User: The target is the SUMO-conjugating enzyme UBC9 from Anopheles funestus: MACSAISRLCEERKAWRKNPIYGFMARPAKNEDGSLNLMKWECAIPGVMGTAWEGGLYKLKMIFKDDYPASPPKCKFVTPLFHPNVYPSGLVCLSLLDPEKDWHPELSIKCILLGIQHLLNEPNIEDPAQEEAYRIYSENREEYELHVRAQARTMSSIE

The starting design is an 87-residue minibinder: QSSSSSEAKKKKFIEKLNELNKVQSKLKKLLKIEKDGGSSESLEKKIKELEKELQQMQSKIFEFLIFYISSSSSKIRREVLKAFDSQ

Computed backbone of the complex, before any changes:
């Protein structure tokens, strides 16, 4: 099981290094001994220009199971994110990442990262994962966007 | 799914990816010029324009993928996603 997941993730790493998505970062984490851990990836997603997310670089980890790609990775933001579909733990709630909903084994790390980027500015109010961002999004869009823009400033890679 | 319909969709998708790669190449060139020779207001403006264009293209490609993933057979999904990942 882990050998086939490792083989798939090796191919995805090779594909990413050949043609990375501009502005994104994705790489296997390192173990304490310096070797690569292909089952755990460090990623970063840029906010889309022209949206309140612009300027932010949102860091997250992908944690793969031995049966990948049969099951999706868990995707968890490193710092708790103000977003209606992100749990307080940082875990991303997205149907694309649900094995009982829209996960398909053909989906790659590239697809997942683009999907999470799309989710940032297109929250799904039918699947709230945190109360604060969901409430403000529902009640006052101007206040919501002020929070998102402030967050983007604190999550800039330059800072 | 008919092989001619699947092949036409794959061809159109590859054309979209080729256009994306052209914009990425232009952007890489400008970023190298900026790194090697310093920045100017004109160069910074052009870089931002290309970054915005690239993000718009990436968003359109993703919307296309989601449409096919949610409505297509496993064969079509594999062909489209393989093309996306290999470009």
């Amino acid at each position: 099981m882990a050998c086939s997941a490792i083989s798939r993730l090796c191919e995805e790493r090779k594909a990413w290094r050949k043609n990375p998505i501009y502005g994104f970062m994705a790489r296997p984490a390192k173990n304490e001994d310096g070797s690569l851990n292909l089952m755990k990836w460090e990623c970063a997603i840029p906010g889309v220009m022209g949206t309140a997310w612009e300027g932010g670089l949102y860091k997250l980890k992908m944690i793969f199971k031995d049966d990948y790609p049969a099951s999706p990775p868990k995707c968890k933001f490193v710092t708790p994110l103000f977003h209606p579909n992100v749990y307080p733990s940082g875990l991303v709630c997205l149907s694309l990442l649900d094995p009982e909903k829209d996960w398909h084994p053909e989906l790659s790390i590239k697809c997942i990262l683009l999907g999470i980027q799309h989710l940032l500015n297109e929250p799904n109010i039918e699947d709230p994962a945190q109360e604060e961002a969901y409430r403000i999004y529902s009640e006052n869009r101007e206040e919501y966007e002020l929070h998102v823009r402030a967050q983007a400033r604190t999550m800039s890679s330059i800072e | 799914q008919s092989s001619s319909s699947s092949e036409a969709k794959k061809k159109k998708f590859i054309e979209k990816l080729n256009e994306l790669n052209k914009v990425q190449s232009k952007l890489k060139k400008l970023l190298k010029i900026e790194k090697d020779g310093g920045s100017s207001e004109s160069l910074e403006k052009k870089i931002k324009e290309l970054e915005k264009e690239l993000q718009q293209m990436q968003s359109k490609i993703f919307e296309f993928l989601i449409f096919y993933i949610s409505s297509s057979s496993s064969k079509i999904r594999r062909e489209v996603l393989k093309a996306f990942d290999s470009q």

Where does it sit?

Model: Binder helices 1 and 2 meet target Y22. Helix 2 also covers target M49, L96, L114 and H118, while helix 3 lies against the target stretch from H104 to L114. All structures and effects on binding here are computed predictions, not measurements.

User: Compare the Q58L+L81V variant with the starting binder: which binds more tightly?

Model: The variant is predicted to, and it becomes the baseline. On helix 2, L58 packs against target I21, which glutamine only grazes. On helix 3, V81 keeps target E106 and trades L107 for C111. Binder L65 also gains packing with target C111, and binder R77 with target E106. A better hydrophobic fit is plausible, though neither substitution can take sole credit.

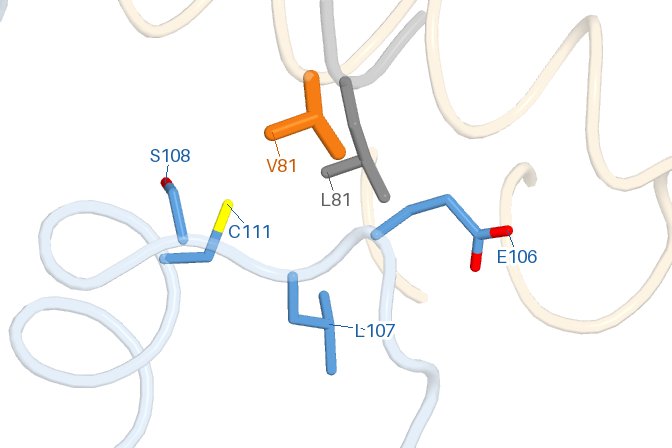
L81V beside target E106, L107 and C111, with the old side chain gray, the new one orange and target residues blue. Dashes in these pictures mark polar contacts in a single prediction; the discussion ignores those that don't recur across predictions.

User: Does binding get worse or better with Q55V+F62Q?

Model: Far worse, the prediction says, with no reliable pose. In baseline helix 2, Q55 hydrogen-bonds to the backbone of target M49, and F62 covers target L96, L114, G115 and H118. Valine's side chain cannot make that bond, and glutamine probably suits the largely nonpolar patch poorly.

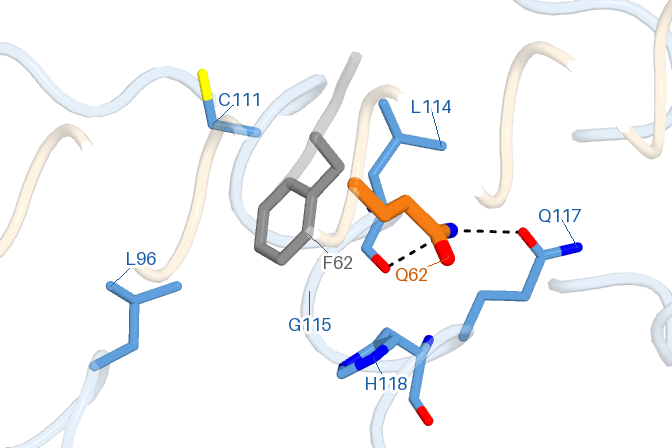
F62Q among target L96, L114, G115 and H118.

User: What verdict would you give K48D+R78I?

Model: Unfavourable; predicted binding goes down. On helix 2, K48 lies against target M49, which the shorter aspartate hardly reaches. On helix 3, I78 still touches target E106 but lacks arginine's complementary charge. Either change could contribute.

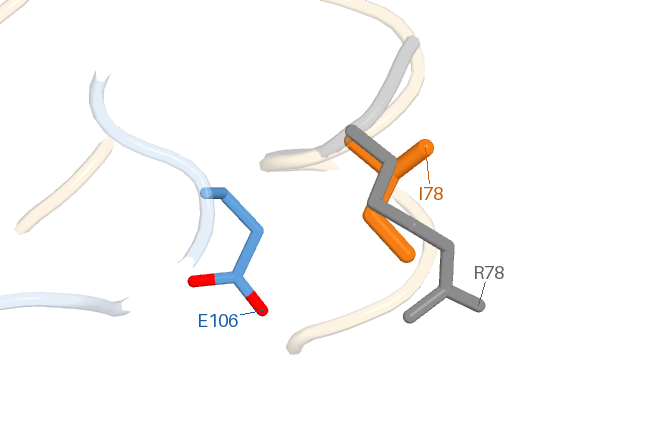
R78I next to target E106.

User: What's the likely effect of L54A+L58I?

Model: A large predicted loss in binding, and the binder cannot be placed confidently. These helix 2 leucines rest on target Y22 and I21, respectively. Alanine removes bulk and isoleucine branches nearer the backbone, so together they may spoil the fit against that loop.

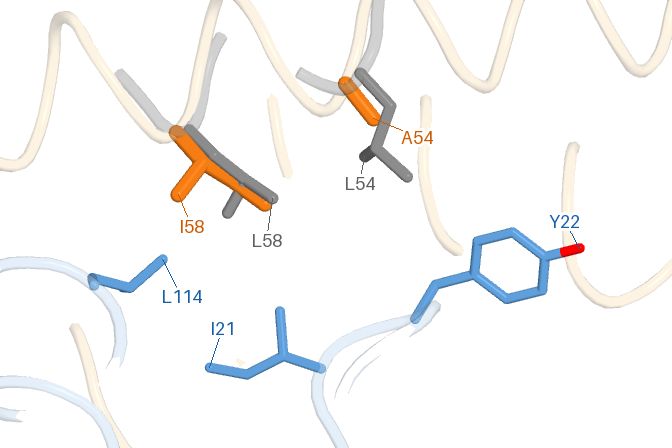
L54A+L58I near target I21, Y22 and L114.

User: Does Q24F+I66N bring stronger binding than the baseline?

Model: No, modelled binding weakens sharply, leaving no trustworthy pose. In the baseline, Q24 on helix 1 skims target P20 and Y22, while I66 on helix 2 meets target L96. A bulky ring might crowd the first site, and a polar amide might mismatch the second.

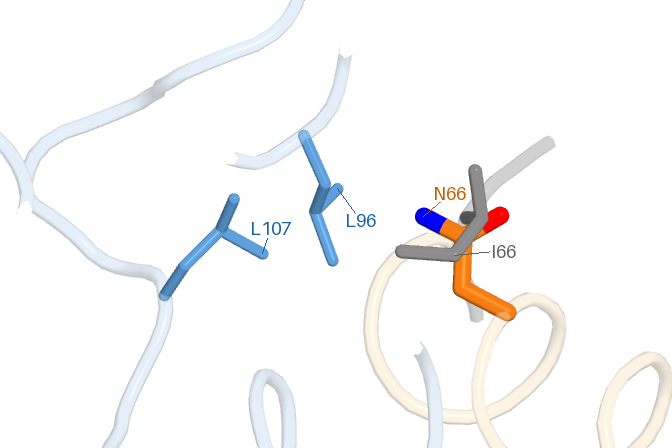
I66N with target L96 and L107.

User: Does Q55F+D85S enhance binding?

Model: No, it reduces predicted binding. F55 adds target P46 to its contacts with V48 and M49 but gives up the backbone hydrogen bond. On helix 3, S85 keeps the hydrogen bonds to target S108 and K110 but stops packing against K110. Binder R77 and V81 also lose packing with target E106 and C111, respectively. The ring's extra contact apparently cannot compensate.

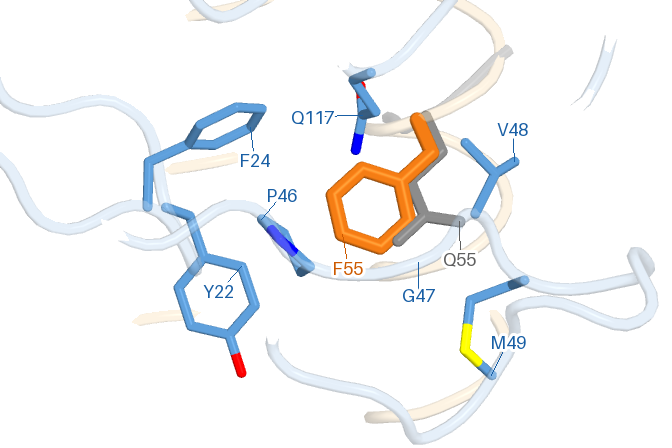
Q55F beside target P46, V48 and M49.

User: Which binds more tightly, L54M+F62L or the baseline?

Model: The baseline is expected to. M54 still meets target Y22, but L62 misses target L96, as does binder I66 now. Leucine seems too small to span the patch that phenylalanine covers.

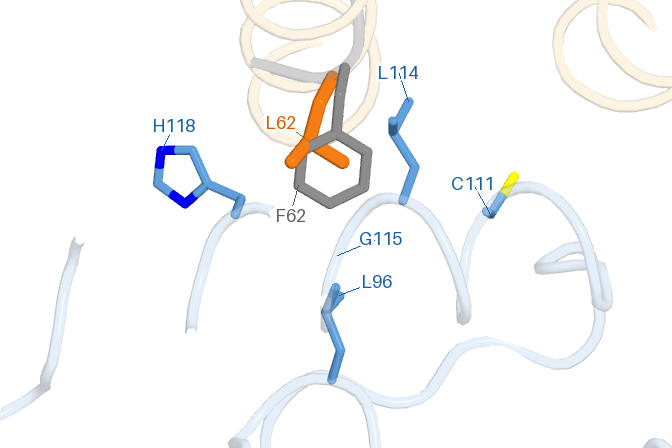
F62L among target L96, L114 and H118.

User: Is binding worse or better with F62Y+F84V?

Model: Worse, by prediction. Y62 retains phenylalanine's contacts. On helix 3, F84 spans target K110, C111 and L114, whereas valine reaches only K110. Binder Q55 also leaves target V48 and M49 to hydrogen-bond with Q117. Lost coverage is a plausible cause, though the added hydroxyl may matter too.

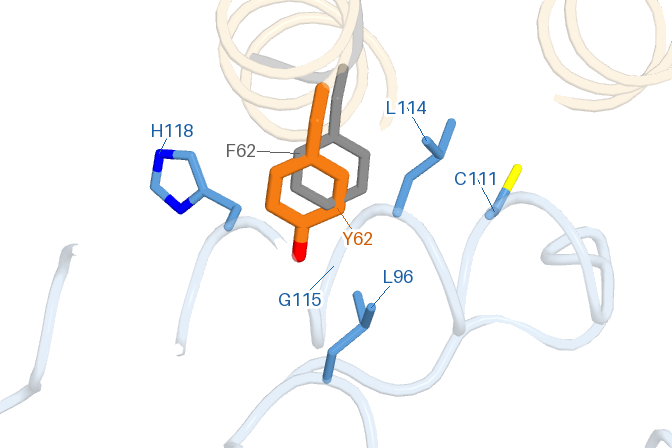
F62Y near target L96, L114 and H118.

User: What is your verdict on L58E+R77K?

Model: Unfavourable; computed binding falls. E58 brings charge beside hydrophobic target I21 and L114 and scarcely touches them. On helix 3, K77 still contacts target E106 but loses arginine's salt bridge to it and the packing against target H104. Binder S74 loses its hydrogen bond to target E106 as well. Both sites may pay a price.

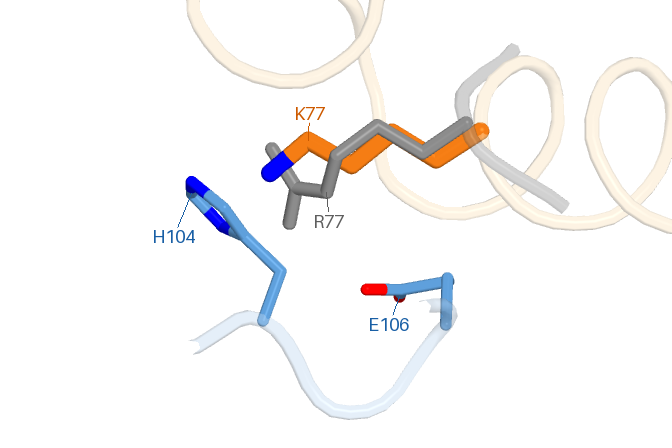
R77K beside target H104 and E106.

User: What is E51Q+S59N likely to do?

Model: A loss in binding is predicted. Both sit on helix 2. Q51 keeps the hydrogen bond to target Y22 but shifts its packing from Y22 to target M49. Position 59 only brushes target H118 either way. These modest changes don't clearly explain the loss.

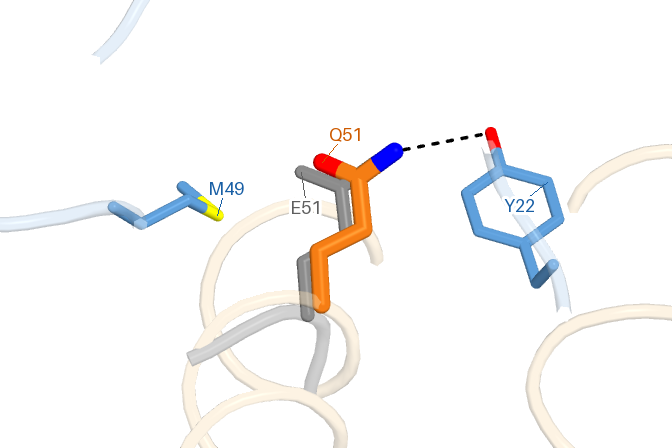
E51Q with target Y22 and M49.

User: Does L31W+F62L strengthen binding over the baseline?

Model: No, predicted binding weakens. On helix 1, tryptophan makes less contact with target Y22 than leucine does, despite its size. L62 again misses target L96, and binder L65 and I66 lose target C111 and L96, respectively. Binder Q24 gains a hydrogen bond to target Y22, and binder R78 a salt bridge to target E106, but these apparently don't offset the lost packing.

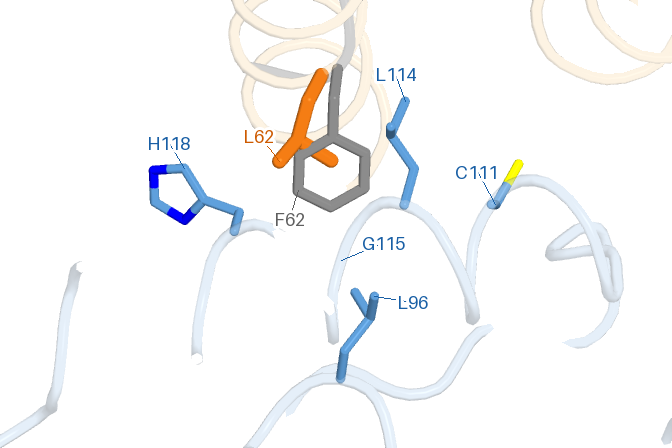
F62L beside target L96, C111, L114 and H118.

User: Is binding enhanced by E51Q+L65F?

Model: No, modelled binding is greatly reduced. Q51 keeps target Y22 and adds M49. On helix 2, F65 keeps target C111 and adds L107, and binder F62 now touches C111 too. However, binder I69 loses target H104, and binder V81 loses target C111. The larger ring may displace its neighbours, but E51Q appears in the earlier losing pair as well, so it may share the blame.

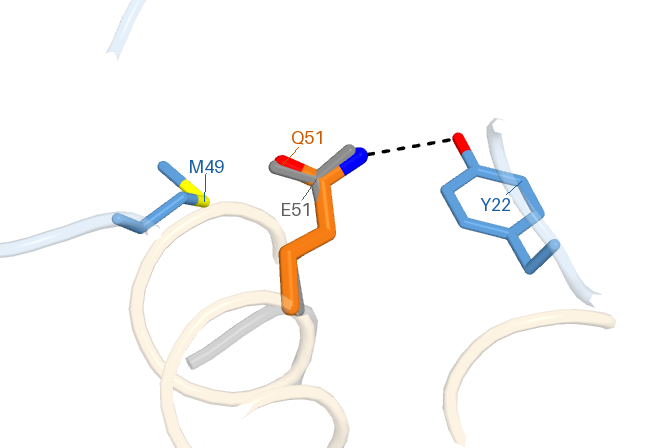
E51Q near target Y22 and M49.

User: Compare L58S+Q87N with the baseline: which is tighter?

Model: The baseline, according to the prediction. Small, polar S58 gives up target I21 and finds no lasting replacement. Position 87, at the binder's tail, only grazes target N19 and K110 before and after, which makes the missing leucine the likelier cause.

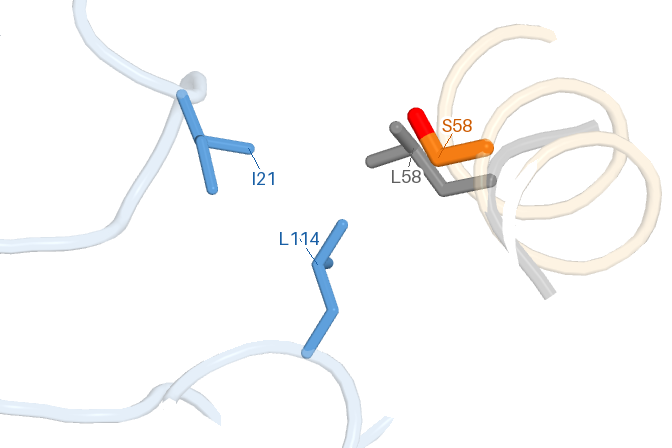
L58S with target I21 and L114.

User: Does Q55D+R78A make binding worse or better?

Model: Most likely neither; predicted binding is about level, and the baseline stays. D55 preserves glutamine's packing with target V48 and M49 and its bond to the M49 backbone. A78 nearly loses target E106, suggesting that this contact is dispensable, unless the substitutions offset each other.

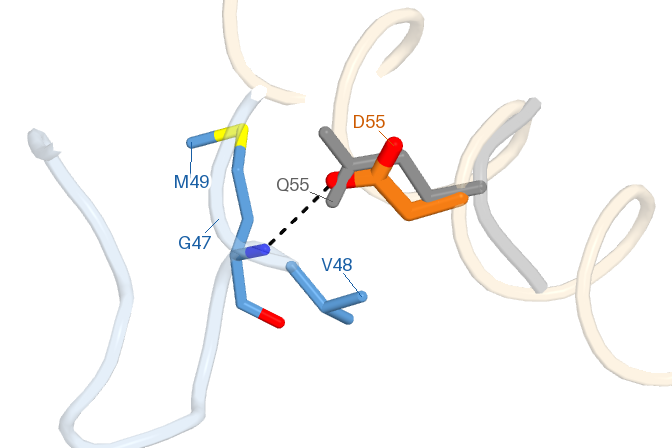
Q55D beside target G47, V48 and M49.

User: How would you judge Q55D+S70K?

Model: Favourable; predicted binding rises greatly, and this variant becomes the baseline. D55 again preserves the contacts with target V48 and M49. On helix 2, S70 merely skims target H104, whereas the longer, positive K70 forms a salt bridge with target D102. Binder Q24 also gains packing and a backbone hydrogen bond at target Y22. Since Q55D brings no gain alongside R78A, the salt bridge is the likelier explanation, although S70K is not tested alone.

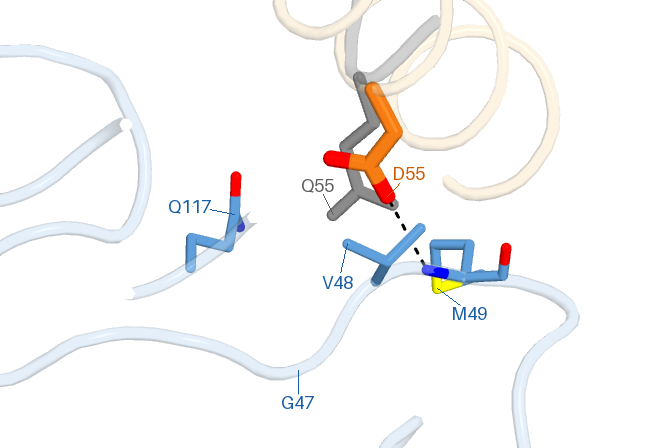
Q55D near target V48, M49 and Q117.

User: What effect do you expect from K48N+E49A?

Model: A predicted loss in binding. N48 hardly reaches target M49, echoing aspartate there, and binder Q24 stops packing against target Y22. Binder position 49, also on helix 2, has no persistent target contact either way. Lysine's long hydrocarbon stem may be what suits the methionine.

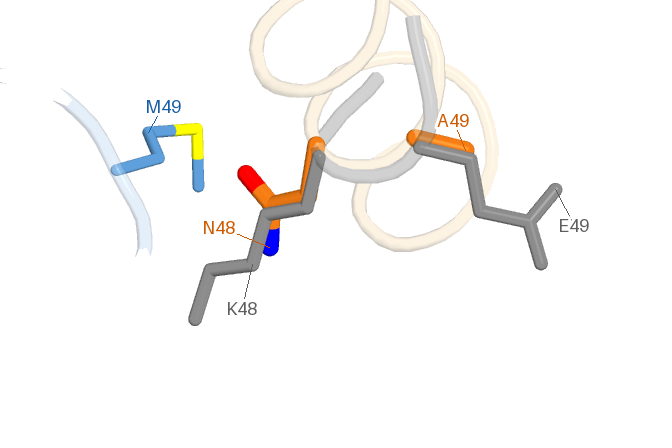
K48N+E49A with target M49.

User: Does F84Y+Q87I give stronger binding than the baseline?

Model: No, computed binding weakens greatly. Y84 keeps target C111 and L114 but loses K110, with which I87 gains a backbone hydrogen bond. Binder S86 loses its backbone bond to target N19, and binder Q24 its packing with target Y22. The hydroxyl may fit poorly or the tail may shift, but the contacts don't fully explain so large a drop.

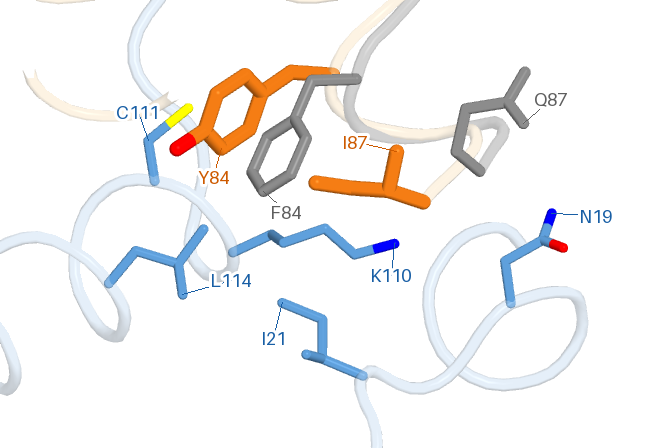
F84Y+Q87I among target N19, K110, C111 and L114.

User: Which design comes out best overall?

Model: The one carrying Q55D+Q58L+S70K+L81V, which has a confidently modelled interface and is predicted to bind far better than the start: QSSSSSEAKKKKFIEKLNELNKVQSKLKKLLKIEKDGGSSESLEKKIKELEKELDQMLSKIFEFLIFYIKSSSSKIRREVVKAFDSQ

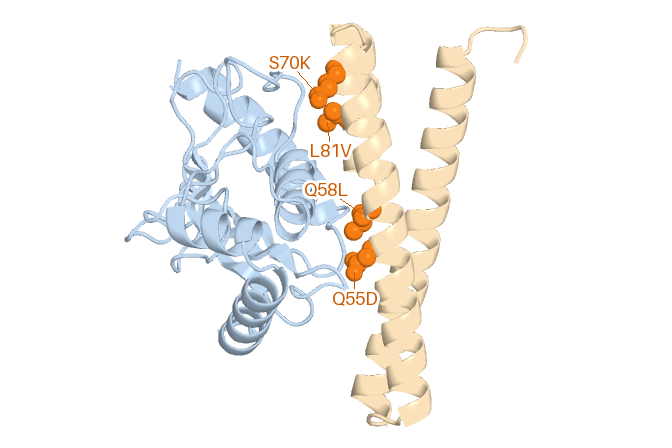
The whole final complex, with the target pale blue, the binder pale orange and the side chains of Q55D+Q58L+S70K+L81V as orange spheres.

User: What does this target want from a binder?

Model: The predictions favour a hydrophobic centre: binder L58 against target I21 and L114, binder F62 across the target patch from L96 to H118, and binder I66 on target L96. Binder L65, V81 and F84 surround target C111, while binder L27, L31 and L54 supply aliphatic packing for target Y22.

Around that centre, they favour specific polar partners: binder E51 for target Y22, aspartate or glutamine at binder 55 for the target M49 backbone, and binder D85 for target S108 and K110. Long, positive side chains suit the edges, with binder K48 lying on target M49, and binder K70 and R77 pairing with target D102 and E106.

They disfavour variants with polar residues at binder 58 or 66, smaller ones at 48, 62 or 84, added bulk at 31 or 65, hydrophobic ones at 55, glutamine at 51 or tyrosine at 84. Because the substitutions come in pairs, each single-position preference remains an inference.